# A minibinder for a Chromobacterium Knr4/Smi1-like protein

This site asks a small helical binder to satisfy two kinds of chemistry at once. Part of it is hydrophobic, while the rest offers tyrosines, histidines, charged groups and exposed backbone. Covering nonpolar surface can drive association, but any polar group buried along the way gives up its water and generally needs a new partner.

The target is a Knr4/Smi1-like domain-containing protein from Chromobacterium, and the sequence used may be a single domain of it. Every structure and every statement about binding here comes from computation, with no experiment behind it.

Target sequence: MTQYLPLGISSEDLNFLIKHGVKLDKRKKQQMLQAYNFKERPSTTTLIDFFGKLDISPAQDYLEFLSKYNGGKPEPSAIKIKTKSISIQYFYAHSTPLASCTLDYAITMYKGRIPLGYIPIAHDSGGSLLLLSCIGNNKGEVYYWDHNDEADCSAEPFFGNMAKVATSFTDLDRMFQ

Starting binder, 63 residues in three helices: MSEAQEQRRFIDDQKSMMPDIAKEAEANGDTVPPKEILKDIIETADDEDVFFAAFRFLKELES

Computed backbone of the complex, before any changes:
């Protein structure tokens, strides 16, 4: 049902950009095509080791998603949260030529901005996140983290800008429309 | 907060402005077309998130 397209851009995407007069430099074009054609998929063992070094233990269904797709762009991309619809731009990869689209980058960059025990797993088109709970009674639950309501940079992260989206990654996967 | 983390927050702010770019152009009528602004962002973006956001909105405008 839901497809997860590779990160980067396809030749089709590149043709669209050319058709509409967008001129990408050679390095960016090569990087985006390389990411789209990146075929490596991490084993579950690799993922457990990766997260284990970060003292993180995500739920098994999310690890299976990463092992199968290694992140990617959901199609369809929209999910409904109460009365609004958000568009998920992509899920972070374990490994990709696009350094800012990796889990390691995201976990590092959002450290101190999101509550402990959560990891960023996806970005929406408006700068907000999907977070996966990796601890406690809500382990495996997925939350929308609204960047527009984020705590001040001098304050501790809080839960006030978060809304539960799904009880598990498997349930989240079924919500794309 | 590190310099890289501050840059990440700035990038998040840039992405949050993308929908308003399309609205502002339509409301004003004679301003720079939003597709031209989005094309410039795509061509100059250093960050993949900014690139992908601008690209998605460009596809929406051109579809």
């Amino acid at each position: 049902m839901t497809q997860y397209l590779p990160l980067g851009i396809s030749s089709e995407d590149l043709n669209f950009l050319i058709k509409h007069g967008v001129k990408l430099d050679k390095r960016k074009k090569q990087q985006m095509l390389q990411a789209y054609n990146f075929k490596e998929r991490p084993s579950t063992t690799t993922l457990i080791d990766f997260f284990g070094k970060l003292d993180i233990s995500p739920a098994q269904d999310y690890l299976e998603f990463l092992s199968k797709y290694n992140g990617g762009k959901p199609e369809p991309s929209a999910i409904k949260i109460k009365t609004k619809s958000i568009s998920i731009q992509y899920f972070y990869a374990h490994s990709t030529p696009l350094a800012s689209c990796t889990l390691d980058y995201a976990i590092t960059m959002y450290k101190g901005r999101i509550p402990l025990g959560y990891i960023p797993i996806a970005h929406d088109s408006g700068g907000s996140l999907l977070l996966l709970s990796c601890i406690g009674n809500n382990k495996g639950e997925v939350y929308y983290w609204d960047h527009n309501d984020e705590a001040d940079c001098s304050a501790e992260p809080f839960f006030g800008n978060m809304a539960k989206v799904a009880t598990s990654f498997t349930d989240l996967d079924r919500m794309f429309q | 907060m590190s310099e890289a983390q501050e840059q990440r927050r700035f990038i998040d702010d840039q992405k949050s402005m993308m929908p308003d770019i399309a609205k502002e152009a339509e409301a004003n009528g004679d301003t720079v077309p939003p597709k031209e602004i989005l094309k410039d962002i795509i061509e100059t973006a250093d960050d993949e998130d900014v690139f992908f956001a601008a690209f998605r909105f460009l596809k929406e405008l051109e579809s």

Each variant is made from the incumbent, the best design so far, and is compared with it. Swaps always refer to the binder.

## Contacts across the three helices

The first variant combines R8Q and K15L in helix 1 with E48D and D49A in helix 3. Beforehand, Arg8 hydrogen-bonds to the target's Tyr105 and Tyr110, Lys15 to its Gln89, His123 and Asp124 backbone, Glu48 to its Ser100, and Asp49 to its Tyr90 and His123. The set is predicted to boost binding and becomes the incumbent. Gln8 and Asp48 preserve their predecessors' hydrogen bonds, Leu15 lies over the target's Gly126 and Gly127, and Ala49 rests against its Tyr90. Burying less charge may outweigh the lost hydrogen bonds, though no single swap can take the credit.

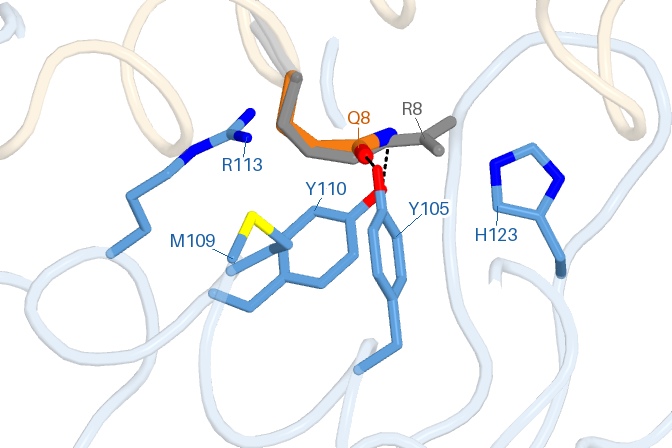
R8Q near the target's Tyr105, Met109 and Tyr110, with the old side chain gray, the new one orange and target residues blue. Dashes in these pictures mark polar contacts in a single prediction; the text follows the consensus of the predictions, so the two can differ.

Next come Q5I, S16Y, D47N and R56S. In helix 1, Gln5 bonds to the target backbone at Thr108 and Lys111, and Ser16 pairs backbone to backbone with the target's Gly126. Asp47, in a loop, only grazes the target, while Arg56 in helix 3 bonds to its Ser77, Ser87 and Ile88 backbone. Predicted binding diminishes. Tyr16 finds the target's Asn148, but Ser56 hardly reaches the surface and Ile5 retains only a contact with the target's Met109. Isoleucine cannot replace glutamine's side-chain hydrogen bonds, one possible cost among several.

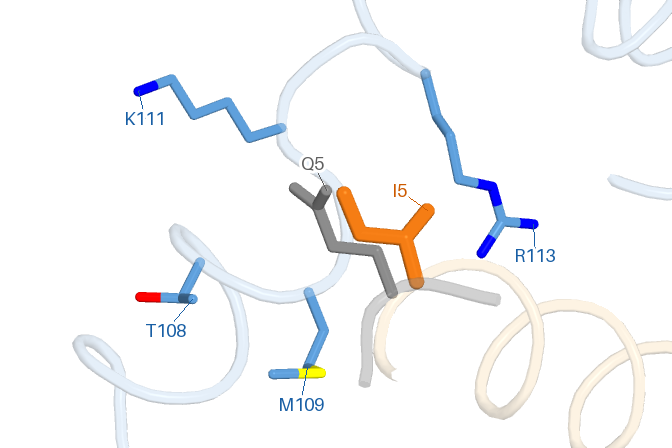
Q5I beside the target's Thr108, Met109, Lys111 and Arg113.

Another variant carries K39M and E43Y in helix 2 and F51V and A53T in helix 3. Lys39 and Glu43 bond to the target backbone at His20 and Lys23, respectively. Phe51 sits among the target's Ile9, Leu24, Lys28 and Met32, and the Ala53 backbone bonds to its Gln89. Together the swaps are predicted to diminish binding. Thr53 still bonds to Gln89, but Met39 and Tyr43 drop the original hydrogen bonds, and Val51 no longer reaches Ile9 or Leu24. An underfilled hydrophobic pocket is a plausible contributor.

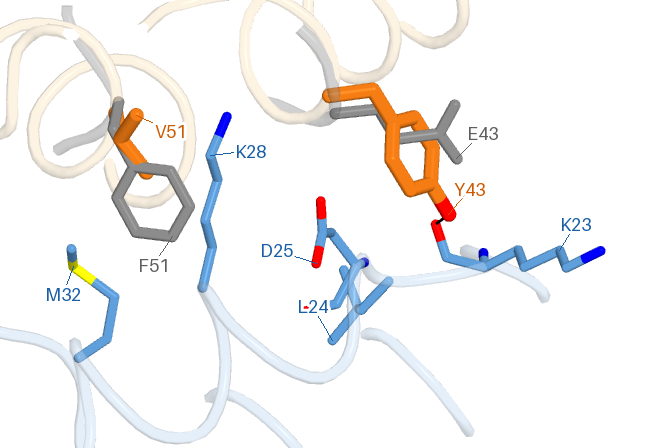
E43Y and F51V near the target's Lys23, Leu24, Asp25, Lys28 and Met32, with the old binder laid onto the new pose.

L15F changes the leucine that covers the target's Gly126 and Gly127. The swap is predicted to diminish binding. Phe15 extends the contact to the target's His123 and Ser125, yet the binder's Gln5 and Gln8 lose hydrogen bonds to the target's Thr108 and Tyr105. The larger ring may nudge helix 1 out of place, spoiling more than it adds.

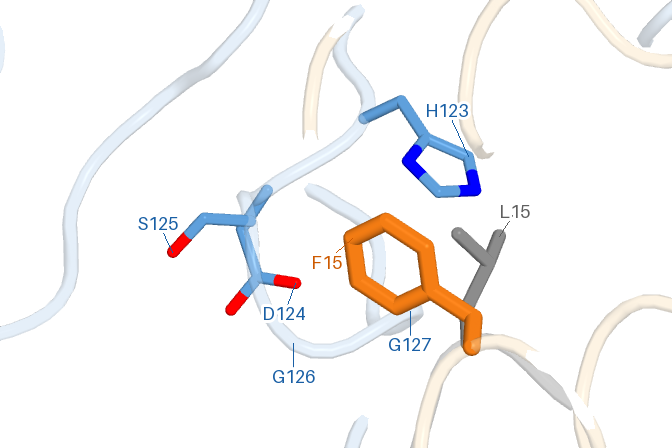
L15F beside the target's stretch from His123 to Gly127.

## Helix 3 and the surface around the target's Gln89

F52H alters a ring that touches the target's Gly8, Met32, Gln89, Tyr90 and Leu98. Predicted binding is essentially unchanged, so Phe52 stays. His52 gains a hydrogen bond to the Gly8 backbone and loses touch with Leu98, and the two effects may cancel.

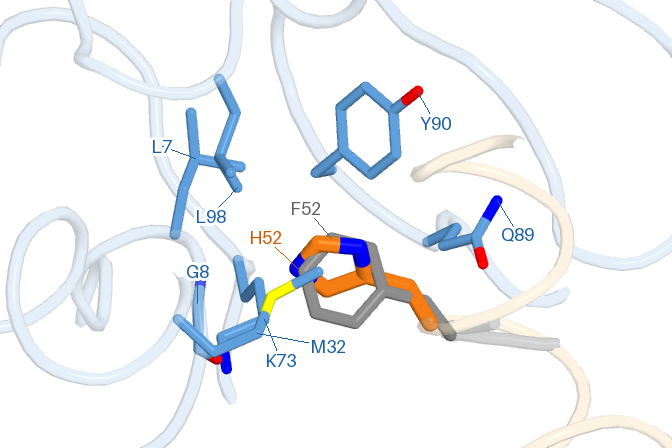
F52H among the target's Gly8, Met32, Gln89, Tyr90 and Leu98.

F52L replaces the same phenylalanine, with the same neighbors, by an aliphatic side chain. This is predicted to boost binding, and Leu52 joins the incumbent. It touches only the target's Gly8, Gln89 and Tyr90, but the binder's Asp48 now reaches the target's Met32, and its Glu62 bonds to the target's His20. A smaller hydrophobic group may let helix 3 settle more comfortably than either ring does.

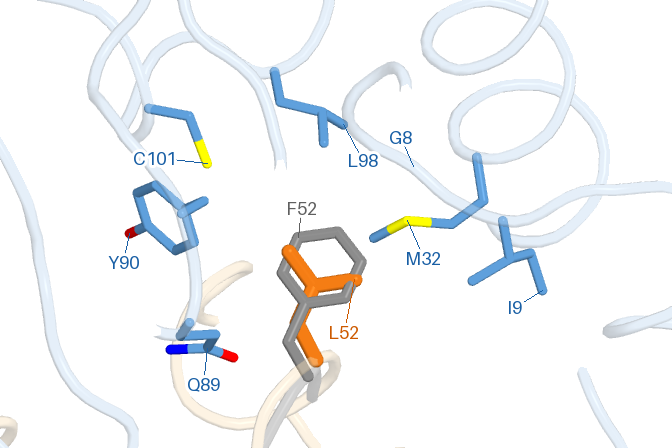
F52L with the target's Gly8, Ile9, Met32, Gln89 and Tyr90.

R56T removes the arginine that bonds to the target's Ser77, Ser87 and Ile88 backbone. Predicted binding holds about level, and the incumbent stands. Thr56 makes no lasting contact with the target, so the arginine's hydrogen bonds seem to be worth little, perhaps only repaying the cost of drying and immobilizing a long, charged side chain.

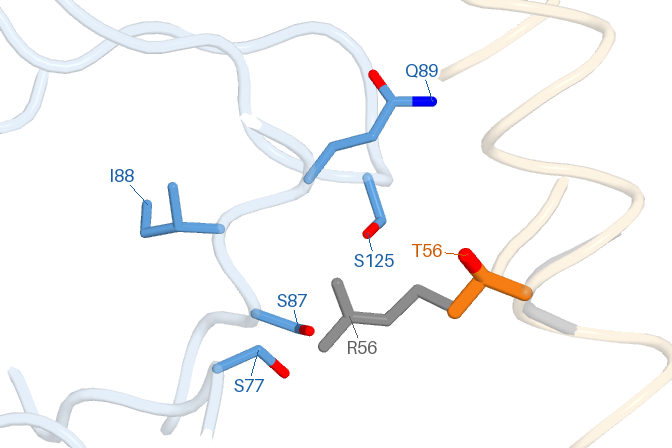
R56T near the target's Ser77, Ser87, Ile88 and Ser125.

## Helix 1 beside the target's Tyr110 and Arg113

Q8M, R9M, K39I and A45W are applied together. Gln8 bonds to the target's Tyr105 and Tyr110, and Arg9 forms a salt bridge with its Glu150 while lying against its Arg113 and Cys153. Lys39 bonds to the target's His20 backbone, and Ala45, in a loop, brushes its Lys28. The variant is predicted to diminish binding sharply. Met8, Met9 and Ile39 remain in contact but lose those hydrogen bonds and the salt bridge, while Trp45 finds no stable partner. Hydrophobic contact seems a poor substitute for this group of polar interactions.

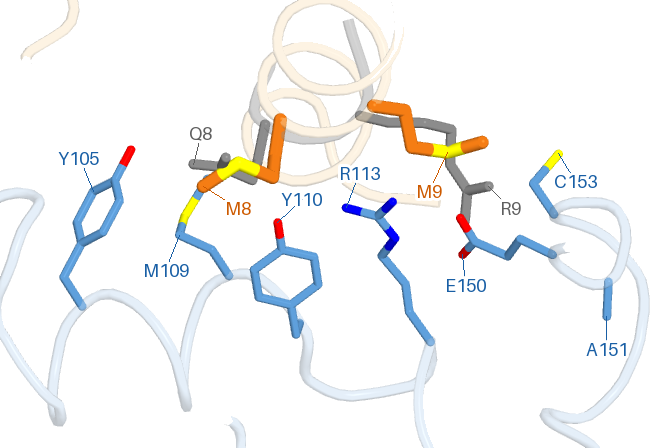
Q8M and R9M near the target's Tyr105, Tyr110, Arg113 and Glu150.

Q8R restores the starting residue in place of the glutamine that bonds to both target tyrosines. It makes no appreciable difference to predicted binding, and Gln8 is kept. Arg8 touches both rings but bonds only to Tyr105. Either long polar residue appears to serve, which suggests that the first variant's gain came mainly from its other swaps.

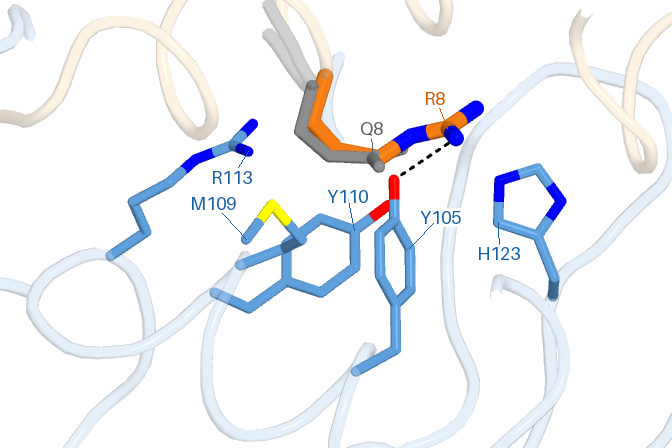
Q8R beside the target's Tyr105, Met109 and Tyr110.

R9N shortens the residue that pairs with the target's Glu150 despite lying close to the like charge of its Arg113. The prediction is for diminished binding. Asn9 falls short of the target, and the binder's Ala4 and Gln5 lose their contacts with the target's Met109. Arginine's reach and salt bridge probably help secure this end of helix 1, outweighing any repulsion.

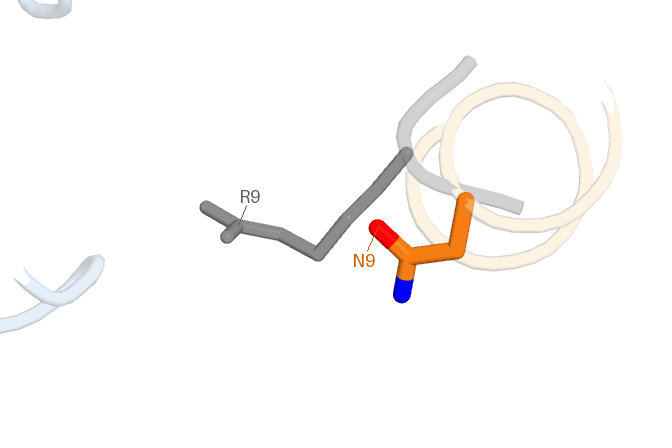
R9N, with the old binder laid onto the new pose and no target residue close enough to be drawn.

## The patch around the target's Phe16 and Val22

L58M changes a helix 3 leucine that leans on the target's Phe16. Predicted binding stays about the same, and the swap is not kept. Met58 also reaches the target's Val22, but the binder's Ile42 loses the target's Leu17, so hydrophobic contact seems merely to be redistributed.

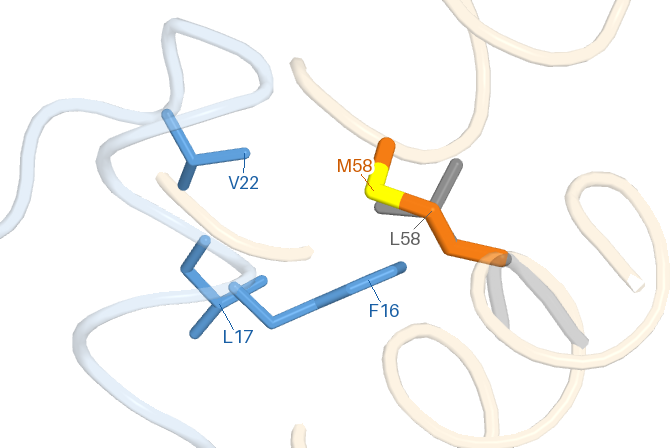
L58M beside the target's Phe16, Leu17 and Val22.

E43Q takes the charge off a helix 2 residue that touches the target's Val22 and Lys23 and bonds to the Lys23 backbone. With predicted binding effectively unmoved, Glu43 remains. Gln43 keeps the hydrogen bond and the Val22 contact, so the charge itself appears dispensable.

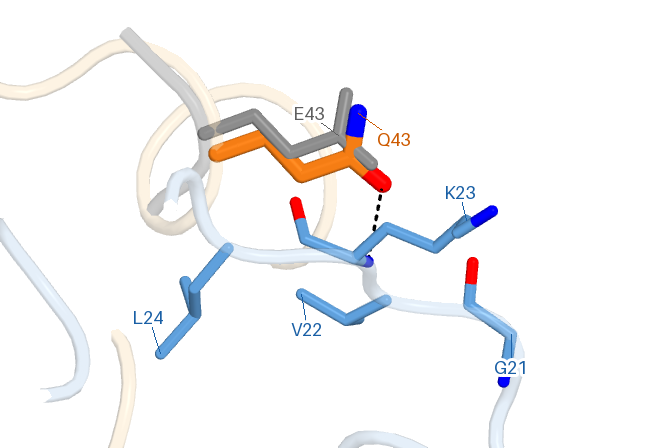
E43Q next to the target's Gly21, Val22, Lys23 and Leu24.

## Along the length of helix 1

Q8S and D12E are combined with D48A and L52I in helix 3. Gln8 bonds to the two target tyrosines, while Asp12 bonds to the target's Tyr110 and forms a salt bridge with its Arg113. Asp48 bonds to the target's Ser100, and Leu52 touches its Gly8, Gln89 and Tyr90. The combination is predicted to diminish binding. Ser8 trades its tyrosine hydrogen bonds for one to Arg113, and Glu12 keeps the salt bridge but approaches the target's negative Glu150. Ala48 and Ile52 lose the target's Met32 and Gly8, respectively. Repulsion and looser packing could both contribute.

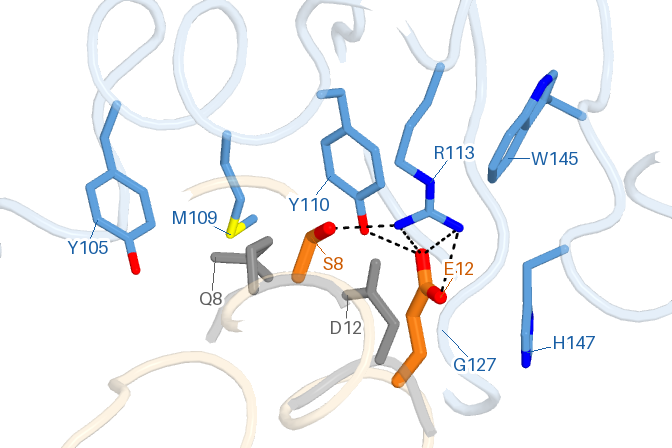
D12E and Q8S near the target's Tyr105, Tyr110, Arg113 and His147.

P19Q replaces a proline in helix 1 that has no persistent contact with the target. The swap is predicted to boost binding and is carried forward. Gln19 lies against the target's Gly126, and the binder's Ser16 gains a hydrogen bond to the target's Asn148. Since proline lacks the backbone NH that helices use for hydrogen bonding, removing it may also give a more regular helix.

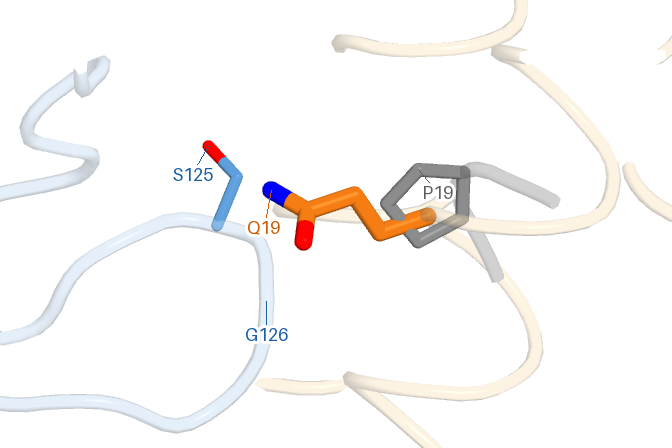
P19Q beside the target's Ser125 and Gly126.

D12Q neutralizes the aspartate that engages the target's Tyr110, Arg113 and His147. Predicted binding shows little change, so the incumbent keeps Asp12. Gln12 bonds to Tyr110, Arg113 and the target's Gly127 backbone, and these neutral hydrogen bonds apparently make up for the salt bridge.

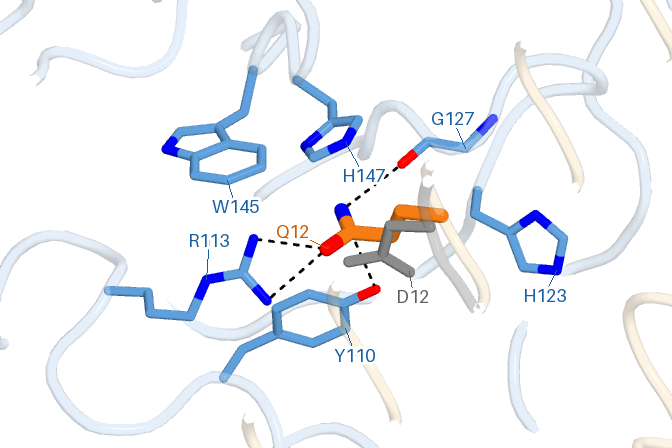
D12Q among the target's Tyr110, Arg113, Gly127 and His147.

A4V enlarges a residue that rests on the target's Met109. Binding is predicted to diminish. Val4 touches the same methionine and nothing new, while the binder's Gln8 loses its packing against the target's Tyr105. The contacts explain little, though valine's branched side chain is generally less suited to a helix than alanine's.

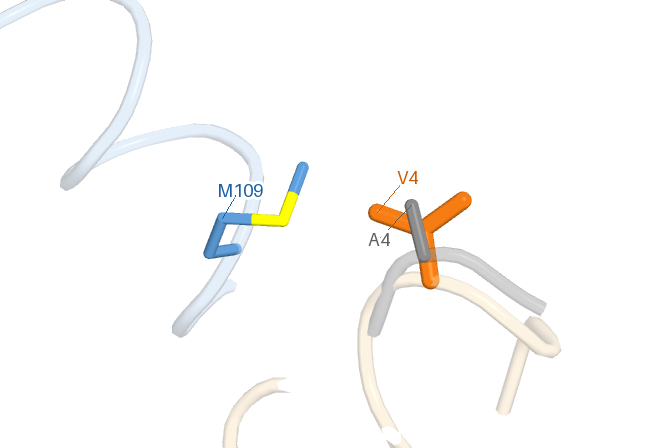
A4V against the target's Met109.

Q5P and R9F come with F57V and L58R in helix 3. Gln5 bonds to the target backbone at Thr108 and Lys111, Arg9 pairs with the target's Glu150, Phe57 touches its Ser125, and Leu58 its Phe16. Predicted binding diminishes steeply. Pro5 loses the hydrogen bonds, Phe9 lies against Glu150 without a balancing charge, Val57 drops out of contact, and Arg58 leaves Phe16 for the target's Leu17 and His20 backbone. The lost polar links, a proline within a helix and a charge in a hydrophobic patch may share the blame.

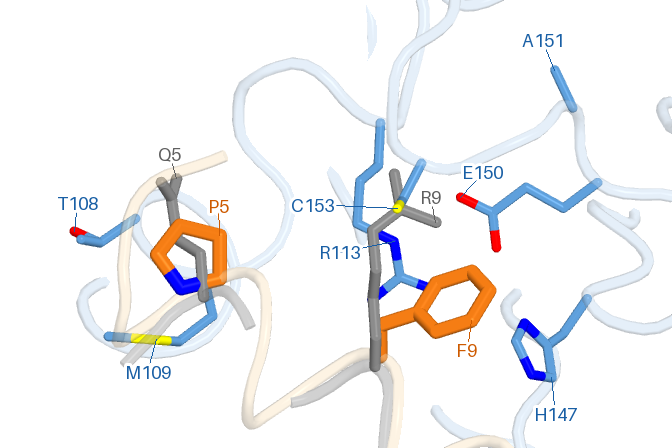
R9F and Q5P near the target's Thr108, Met109, Arg113 and Glu150.

## What the site wants from a binder

The best design carries R8Q, K15L, P19Q, E48D, D49A and F52L. It has a confidently modelled interface and is predicted to bind far better than the starting design.

Final binder: MSEAQEQQRFIDDQLSMMQDIAKEAEANGDTVPPKEILKDIIETADDDAVFLAAFRFLKELES

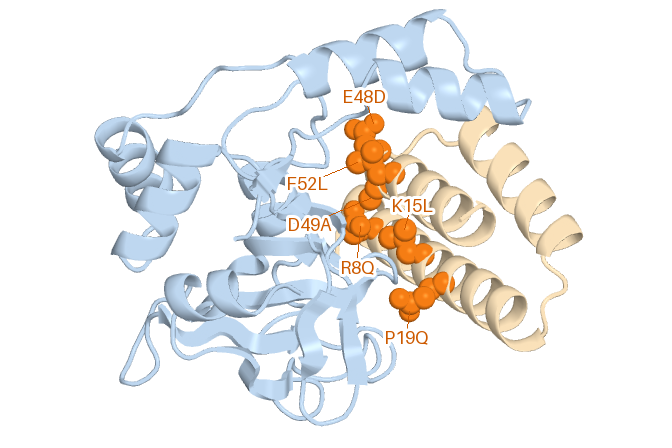
The final complex, with the target pale blue, the binder pale orange and side chains that differ from the start shown as orange spheres.

On helix 1, the predictions favor polar side chains long enough to reach their partners: Gln5 for the target backbone, glutamine or arginine at 8 for the target's tyrosines, Arg9 for its Glu150, and aspartate or glutamine at 12 for its Tyr110 and Arg113. They also prefer alanine to valine at 4, leucine to phenylalanine at 15, and glutamine to proline at 19.

The hydrophobic side rests on the binder's Ile42, Phe51, Phe55 and Leu58, which cover the target's Ile9, Phe16, Leu17, Val22 and Leu24. Of these, only position 58 is tested alone, and it accepts methionine. At 52, leucine is favored over either ring tried. The binder's Lys39 and Glu43 add hydrogen bonds to the target backbone, though position 43 needs no charge and Arg56 appears replaceable.

The predictions argue against shortening Arg9, adding bulk at 4 or 15, and making several of the polar contacts hydrophobic at once. On this surface, a side chain's fit appears to matter more than how many residues it touches.